Q: What is the starting design, and how does it sit on its target?

A: The target is a DUF4377 domain-containing protein from Flavobacteriales: MMKIKHIFIASFILLNFSCSNDNENSMNSMLWIDSERVSCIDVGEQTCYRIQENDVINENDWLLFYDGIEGFDEQYETGYTYKISVTKIKLKNPPADGSSIQYKLNKILSKELDE

The starting design is a 78-residue minibinder: SLVFLLVFLLVLFKKLRKMYKFFQKVQQQQQRQRQQNAGRQQKKQQRQLRRILRRMKRQIRRTRRKIRRVQQIMLRLQ

Folding the sequences together gives this model.
């Protein structure tokens, strides 16, 4: 009885110490999402998010973001500035005219109404 | 002007994409024929088509990056 419990505890500790940290195909990042999307051109005419990766928003640093964000696109509301956590997934064989990275929403960290 | 450059890159991108899709269809058709008639000559043609497709994929991706760069510059000039 006690030997079996110690074996389980040791195995559980070893599993936690040996937890693989290999996420070579995926990576978490934080994005600021502007309250307005803008017209942009990638494969054709579309709308783009405006994003920043800065810790604090700098109004001169907005960049066009041409990709969709799975899980976020459906709930994005114009007029709100968002801070979100996303996972980047590198596609193994991406289309020639498409993105090599898929973005998936992890969590909305903040949603603030922008006037 | 940046507008003329953007239009040129968009036309080039569309042309490259159309050609890529055409050669991709040719490659798929050759793969079906190769499964029926295995021959050294068809293997050489298959390798040549793969090389062409890889070069075109790189050119499409370079052109797409140039388009994105021009748009970022135009955003900054606002």
């Amino acid at each position: 009885m006690m030997k079996i419990k110690h074996i389980f505890i040791a195995s559980f500790i070893l599993l936690n110490f040996s937890c693989s940290n290999d996420n070579e195909n995926s990576m978490n990042s934080m994005l600021w999402i502007d309250s307005e999307r803008v017209s942009c051109i990638d494969v054709g005419e579309q709308t783009c998010y405006r994003i920043q990766e800065n810790d604090v928003i700098n109004e001169n640093d907005w960049l066009l973001f041409y990709d969709g964000i799975e899980g976020f696109d459906e709930q994005y509301e114009t007029g709100y500035t968002y801070k979100i956590s996303v996972t980047k997934i590198k596609l193994k064989n991406p289309p020639a005219d498409g993105s090599s990275i898929q973005y998936k929403l992890n969590k909305i960290l903040s949603k603030e109404l922008d006037e | 002007s940046l507008v003329f450059l953007l239009v040129f890159l968009l036309v080039l991108f569309k042309k490259l994409r159309k050609m890529y899709k055409f050669f991709q269809k040719v490659q798929q058709q050759q793969q079906r024929q190769r499964q029926q008639n295995a021959g050294r000559q068809q293997k050489k043609q298959q390798r040549q088509l793969r090389r062409i497709l890889r070069r075109m994929k790189r050119q499409i991706r370079r052109t797409r990056r140039k388009i994105r760069r021009v748009q970022q510059i135009m955003l900054r000039l606002q």

All structures and binding outcomes here are computed, not measured. The binder's second helix runs along the target's N93–G98 loop, the stretch around I41 and D42, and the L63–L64 strand. Its first helix reaches target I41, V43, A96 and D97.

Q: What does the binder edit R76K do?

A: It is expected to enhance affinity. Lysine keeps the charge and arginine's hydrogen bond from the second helix to the target's N60 backbone, so the contacts don't explain the gain. This variant becomes the parent sequence, the basis for further edits.

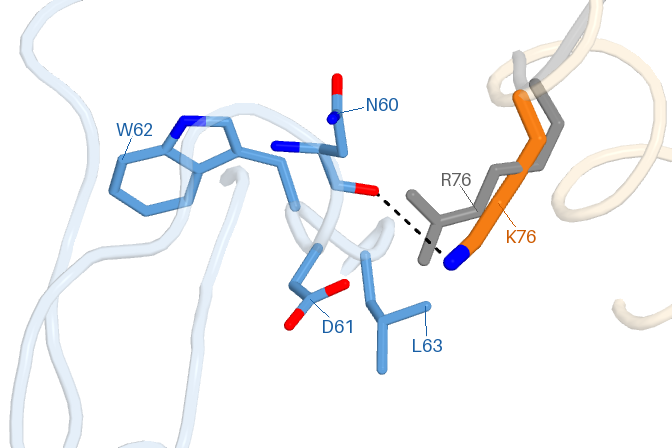
R76K near target N60, D61, W62 and L63, with the old side chain gray, the new one orange and target residues blue. The close-ups each come from a single predicted structure, whose polar contacts are dashed; the text counts only contacts that most of the models share.

Q: How does Y20E+R64K fare?

A: It is predicted to be severely damaging, with no reliable pose. In the parent sequence, Y20 rests on target A96, while R64 forms a salt bridge with target D42 and a hydrogen bond to the G98 backbone. Glutamate might repel nearby target D97, and lysine offers fewer hydrogen bonds, but neither edit is isolated.

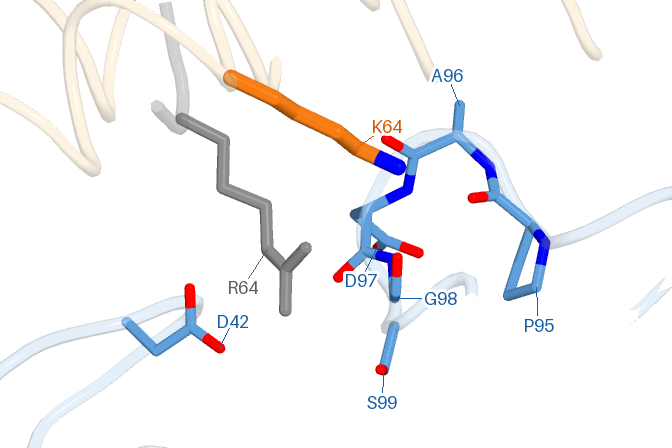
R64K overlaid on the parent pose, near target D42, D97 and G98.

Q: And R68F?

A: This edit is expected to reduce affinity sharply. Binder R68 pairs with target D42 and lies against Y66. Phenylalanine cannot form that salt bridge, which may be why no dependable pose emerges.

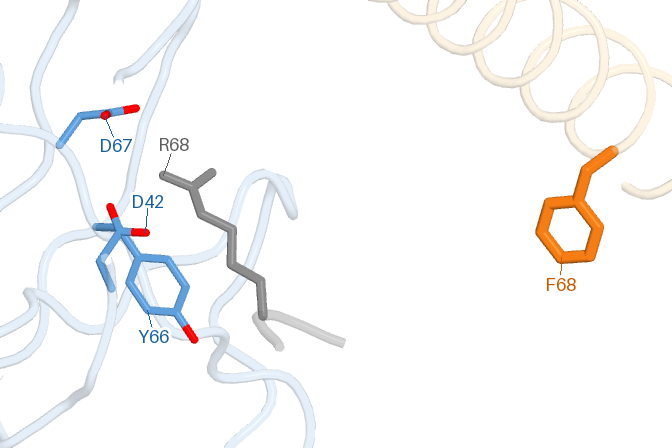
R68F overlaid on the parent pose, near target D42 and Y66.

Q: What about Y20R+R34K?

A: The pair is predicted to be strongly advantageous and is carried forward. Where tyrosine touched target A96, R20 lies against V43 and forms a salt bridge with D97. Elsewhere on the first helix, F13 shifts from target D97 toward I41 and G44, and F23 picks up A96. Position 34 has no steady contact, so the new charge pair is a plausible, though unisolated, cause.

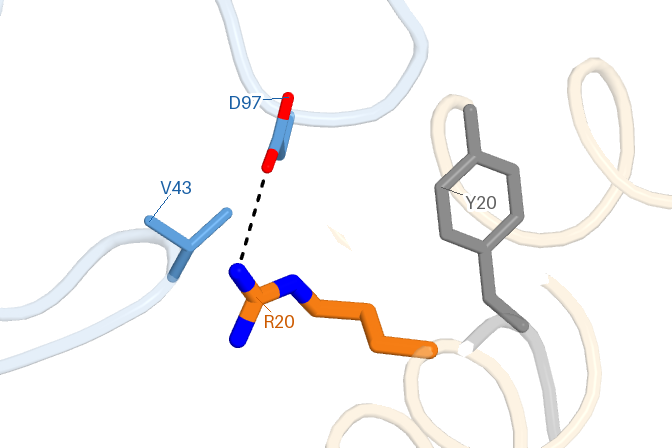
Y20R near target V43 and D97, with the old binder overlaid on the new pose.

Q: What happens with L16F+R68K?

A: Affinity is expected to be greatly reduced, and the pose becomes uncertain. Phenylalanine may crowd target V43, which L16 touches. Lysine keeps the charge but may not reproduce arginine's fit against target D42 and Y66.

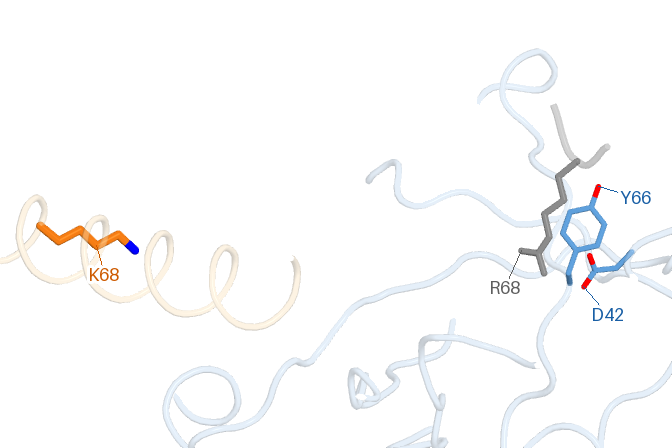
R68K overlaid on the parent pose, near target D42 and Y66.

Q: And R61K+Q72Y?

A: Together they are predicted to be highly damaging, leaving no trustworthy pose. Binder R61 hydrogen-bonds to the backbone of target P95 and G98, and Q72 to that of W62 and L64. Either substitution could disrupt these closely spaced bonds.

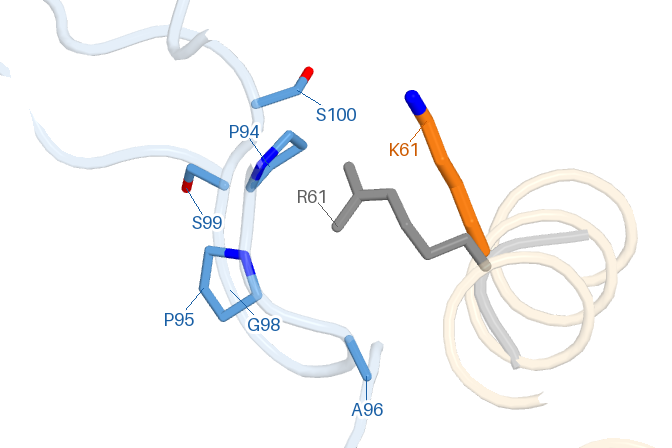
R61K overlaid on the parent pose, near target P94, P95 and G98.

Q: What does R20K+R61A do?

A: It is expected to reduce affinity substantially. K20 retains the salt bridge to target D97 but leaves V43. Alanine loses all of R61's contacts with the target's P94–G98 loop, and binder K57 loses its bond to target N93. A looser hold on that loop probably contributes.

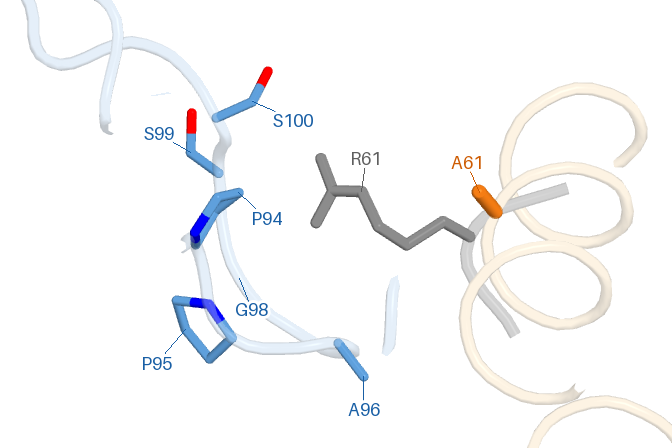
R61A near target P94, P95, A96 and G98.

Q: How about V7K+N37G?

A: This variant is predicted to be advantageous and becomes the parent sequence. Neither position, in the first helix and the loop respectively, touches the target steadily before or after, so the contacts offer no explanation.

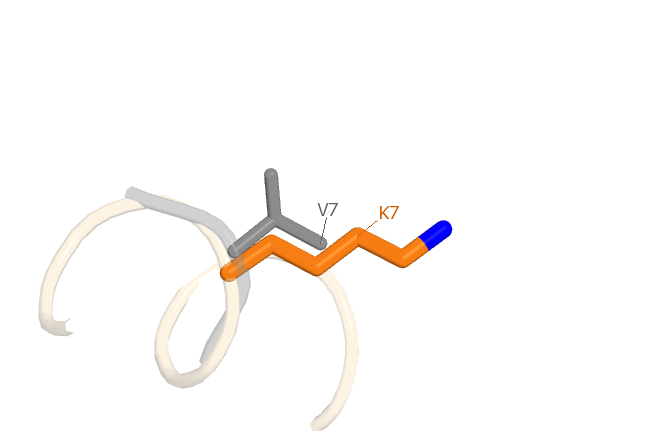
V7K, with no target residue close enough to be drawn.

Q: What comes of R68Q+L75A?

A: The combination is predicted to be very damaging, and no convincing pose is found. Neutral glutamine gives up the charge pairing with target D42, while alanine removes most of the side chain covering target L63 and L64. Both losses could matter.

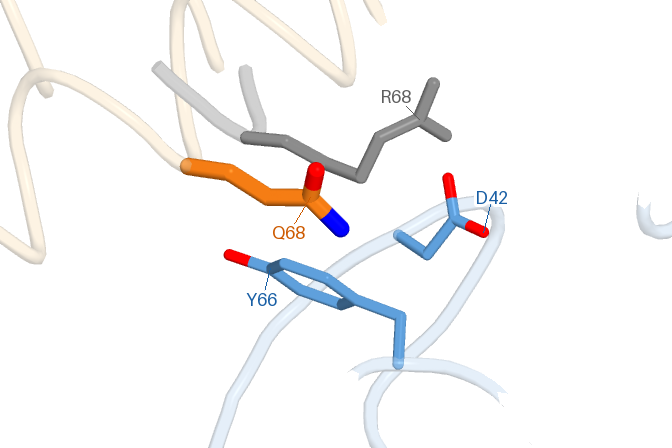
R68Q overlaid on the parent pose, near target D42 and Y66.

Q: And R20K+Q71S?

A: These edits are expected to reduce affinity markedly. Here K20 keeps target V43 but loses the D97 salt bridge. Binder Q71 hydrogen-bonds to target Y66 and the I41 backbone, whereas serine, apparently too short, only grazes them.

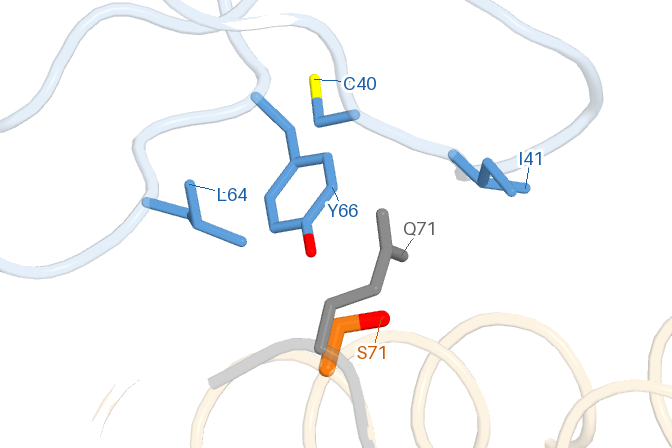
Q71S near target C40, I41, L64 and Y66.

Q: What about I67Y+Q71W?

A: It is predicted to be severely damaging, without a credible pose. Both binder positions lie against target I41. Two large aromatics may overfill that space, and tryptophan is unlikely to reproduce glutamine's hydrogen bonds.

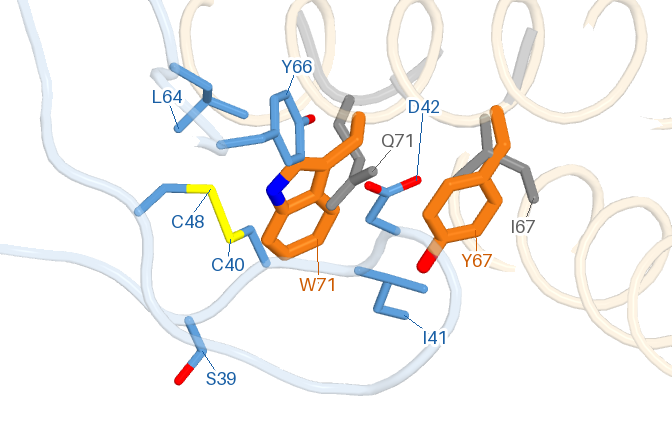
I67Y+Q71W overlaid on the parent pose, near target I41, D42 and Y66.

Q: How does Q31N+I67M fare?

A: It is expected to enhance affinity, and both edits are kept. Isoleucine touched only target I41, while the longer, flexible methionine also reaches D42. Position 31 has no steady contact, so methionine's reach is the likelier explanation, though it is not tested alone.

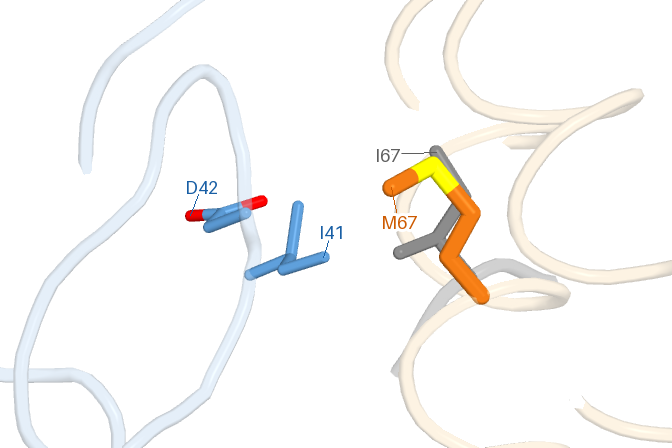
I67M near target I41 and D42.

Q: What does R68F do in this parent sequence?

A: Again it is predicted to be highly damaging, and the pose is unresolved. Binder R68 still pairs with target D42 and rests on Y66, and an aromatic ring seems a poor substitute even with M67 alongside.

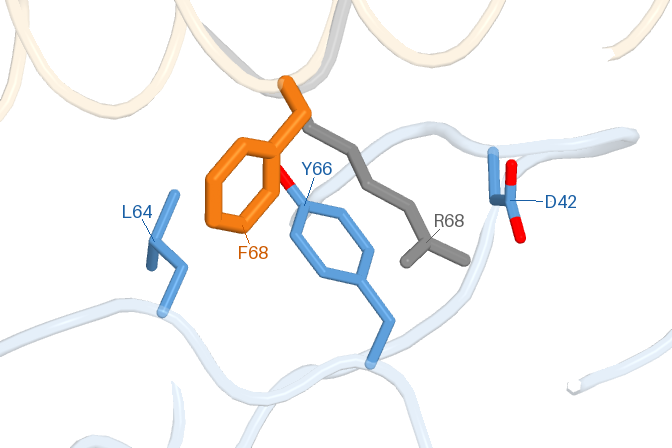
R68F overlaid on the parent pose, near target D42, L64 and Y66.

Q: And Q42N+R61Q?

A: Affinity is expected to be reduced. Binder position 42 has no steady contact. Q61 bonds to the target's A96 backbone but gives up arginine's bonds to P95 and G98, suggesting that it spans the loop less well.

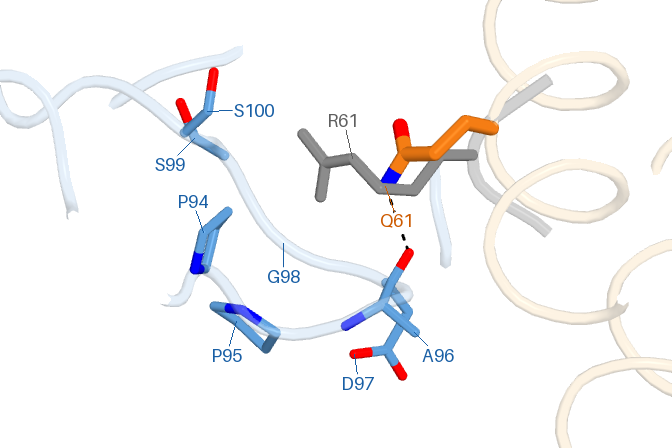
R61Q near target P95, A96 and G98.

Q: What happens with F13W+R64K?

A: This pair is predicted to be damaging. W13 keeps target I41 and G44, adding E45 and a bond to the V43 backbone. K64 preserves the salt bridge to target D42 but trades backbone bonds at A96 and G98 for one at D97, and leaves V43. Those losses may outweigh tryptophan's additions.

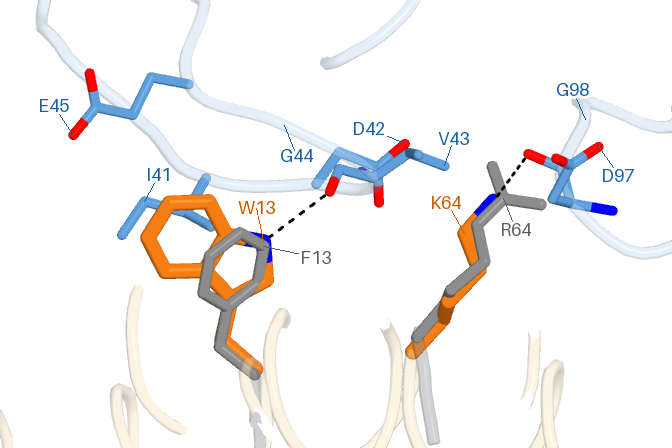
F13W+R64K near target I41, D42, V43, E45 and G98.

Q: How about R68F+Q72N?

A: It is expected to reduce affinity, though less than R68F alone. F68 rests against target D42 and Y66 without a salt bridge. N72 keeps the bond to the target's L64 backbone and adds packing there, which may partly compensate.

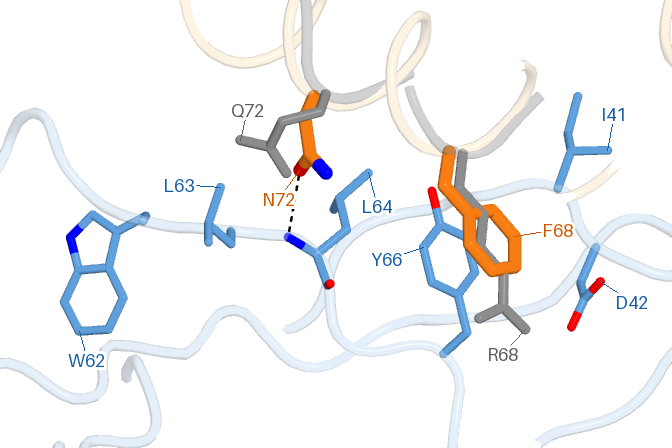
R68F+Q72N near target D42, L63, L64 and Y66.

Q: And R61Q+R68F?

A: This variant is predicted to be very damaging, with no reliable placement. It removes both the arginine holding the target's P94–G98 loop and one paired with D42. R68F alone already incurs a large predicted loss, so R61Q's share is unclear.

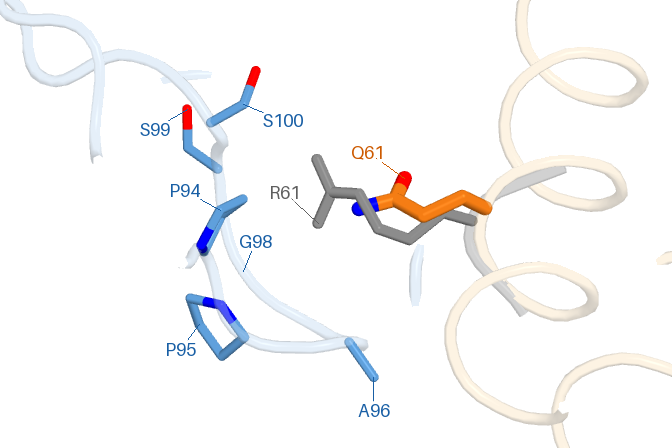
R61Q overlaid on the parent pose, near target P94, P95 and G98.

Q: What does M67L+Q71E do?

A: The edits are expected to reduce affinity. Leucine keeps target I41 but loses D42. E71 retains the hydrogen bonds to target I41 and Y66 and adds contact with C40, yet its negative charge may be unwelcome near D42.

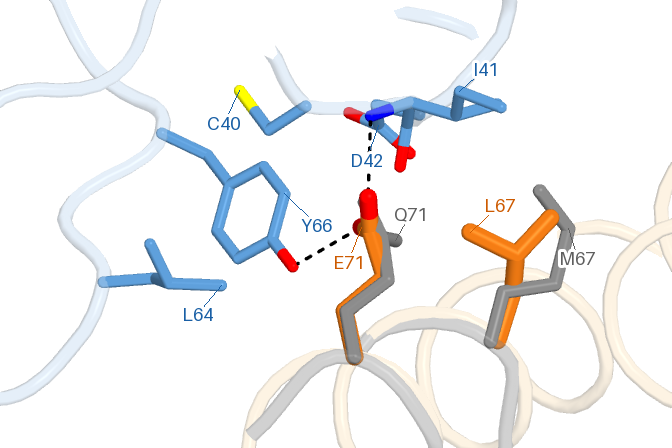
M67L+Q71E near target C40, I41, D42 and Y66.

Q: What about F13L+I60L?

A: It is predicted to be damaging. The smaller L13 keeps target I41 but loses G44. L60 still touches target A96, but binder F23 no longer does, and R61's backbone bond moves from target P95 to P94. Either edit could loosen the fit.

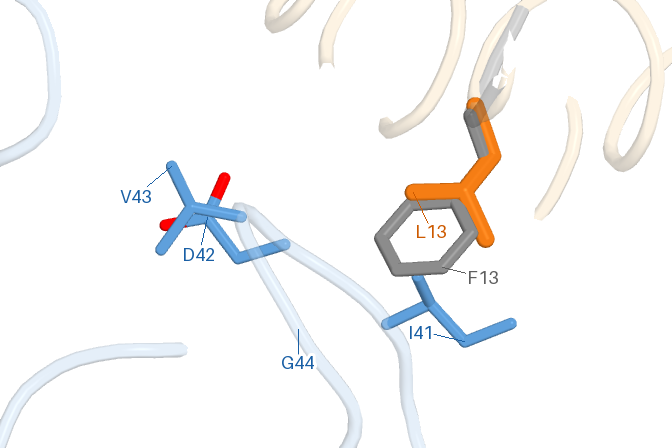
F13L near target I41, V43 and G44.

Q: Which design comes out best overall?

A: The one carrying V7K+Y20R+Q31N+R34K+N37G+I67M+R76K, which is expected to enhance affinity greatly over the start and has a confidently modelled interface: SLVFLLKFLLVLFKKLRKMRKFFQKVQQQQNRQKQQGAGRQQKKQQRQLRRILRRMKRQIRRTRRKMRRVQQIMLKLQ

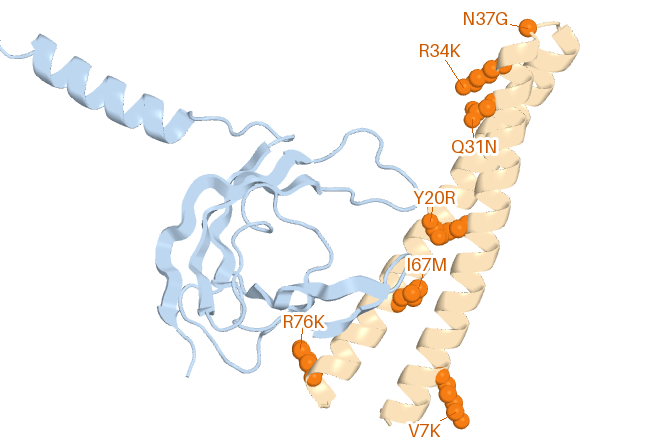
The final complex, with the target pale blue, the binder pale orange and side chains that differ from the start as orange spheres.

Q: What does this target want from a binder?

A: The predictions favor arginines facing its acidic residues and exposed backbone. Binder R64 and R68 pair with target D42, R20 pairs with D97, and R61 bonds to the P94–G98 loop, with K57 alongside. Every variant replacing one of these arginines fares worse, even with lysine, although only position 68 is edited alone.

They also favor neutral amides at binder 71 and 72 for bonds to target I41, Y66 and L64. Hydrophobic side chains complete the interface: F13 and M67 on target I41, F23 and I60 on A96, and L75 on L64. They argue against losing the charge at binder 68 and, more tentatively, against small side chains at 61, 71 or 75, acids at 20 or 71, and bulky aromatics at 67 and 71.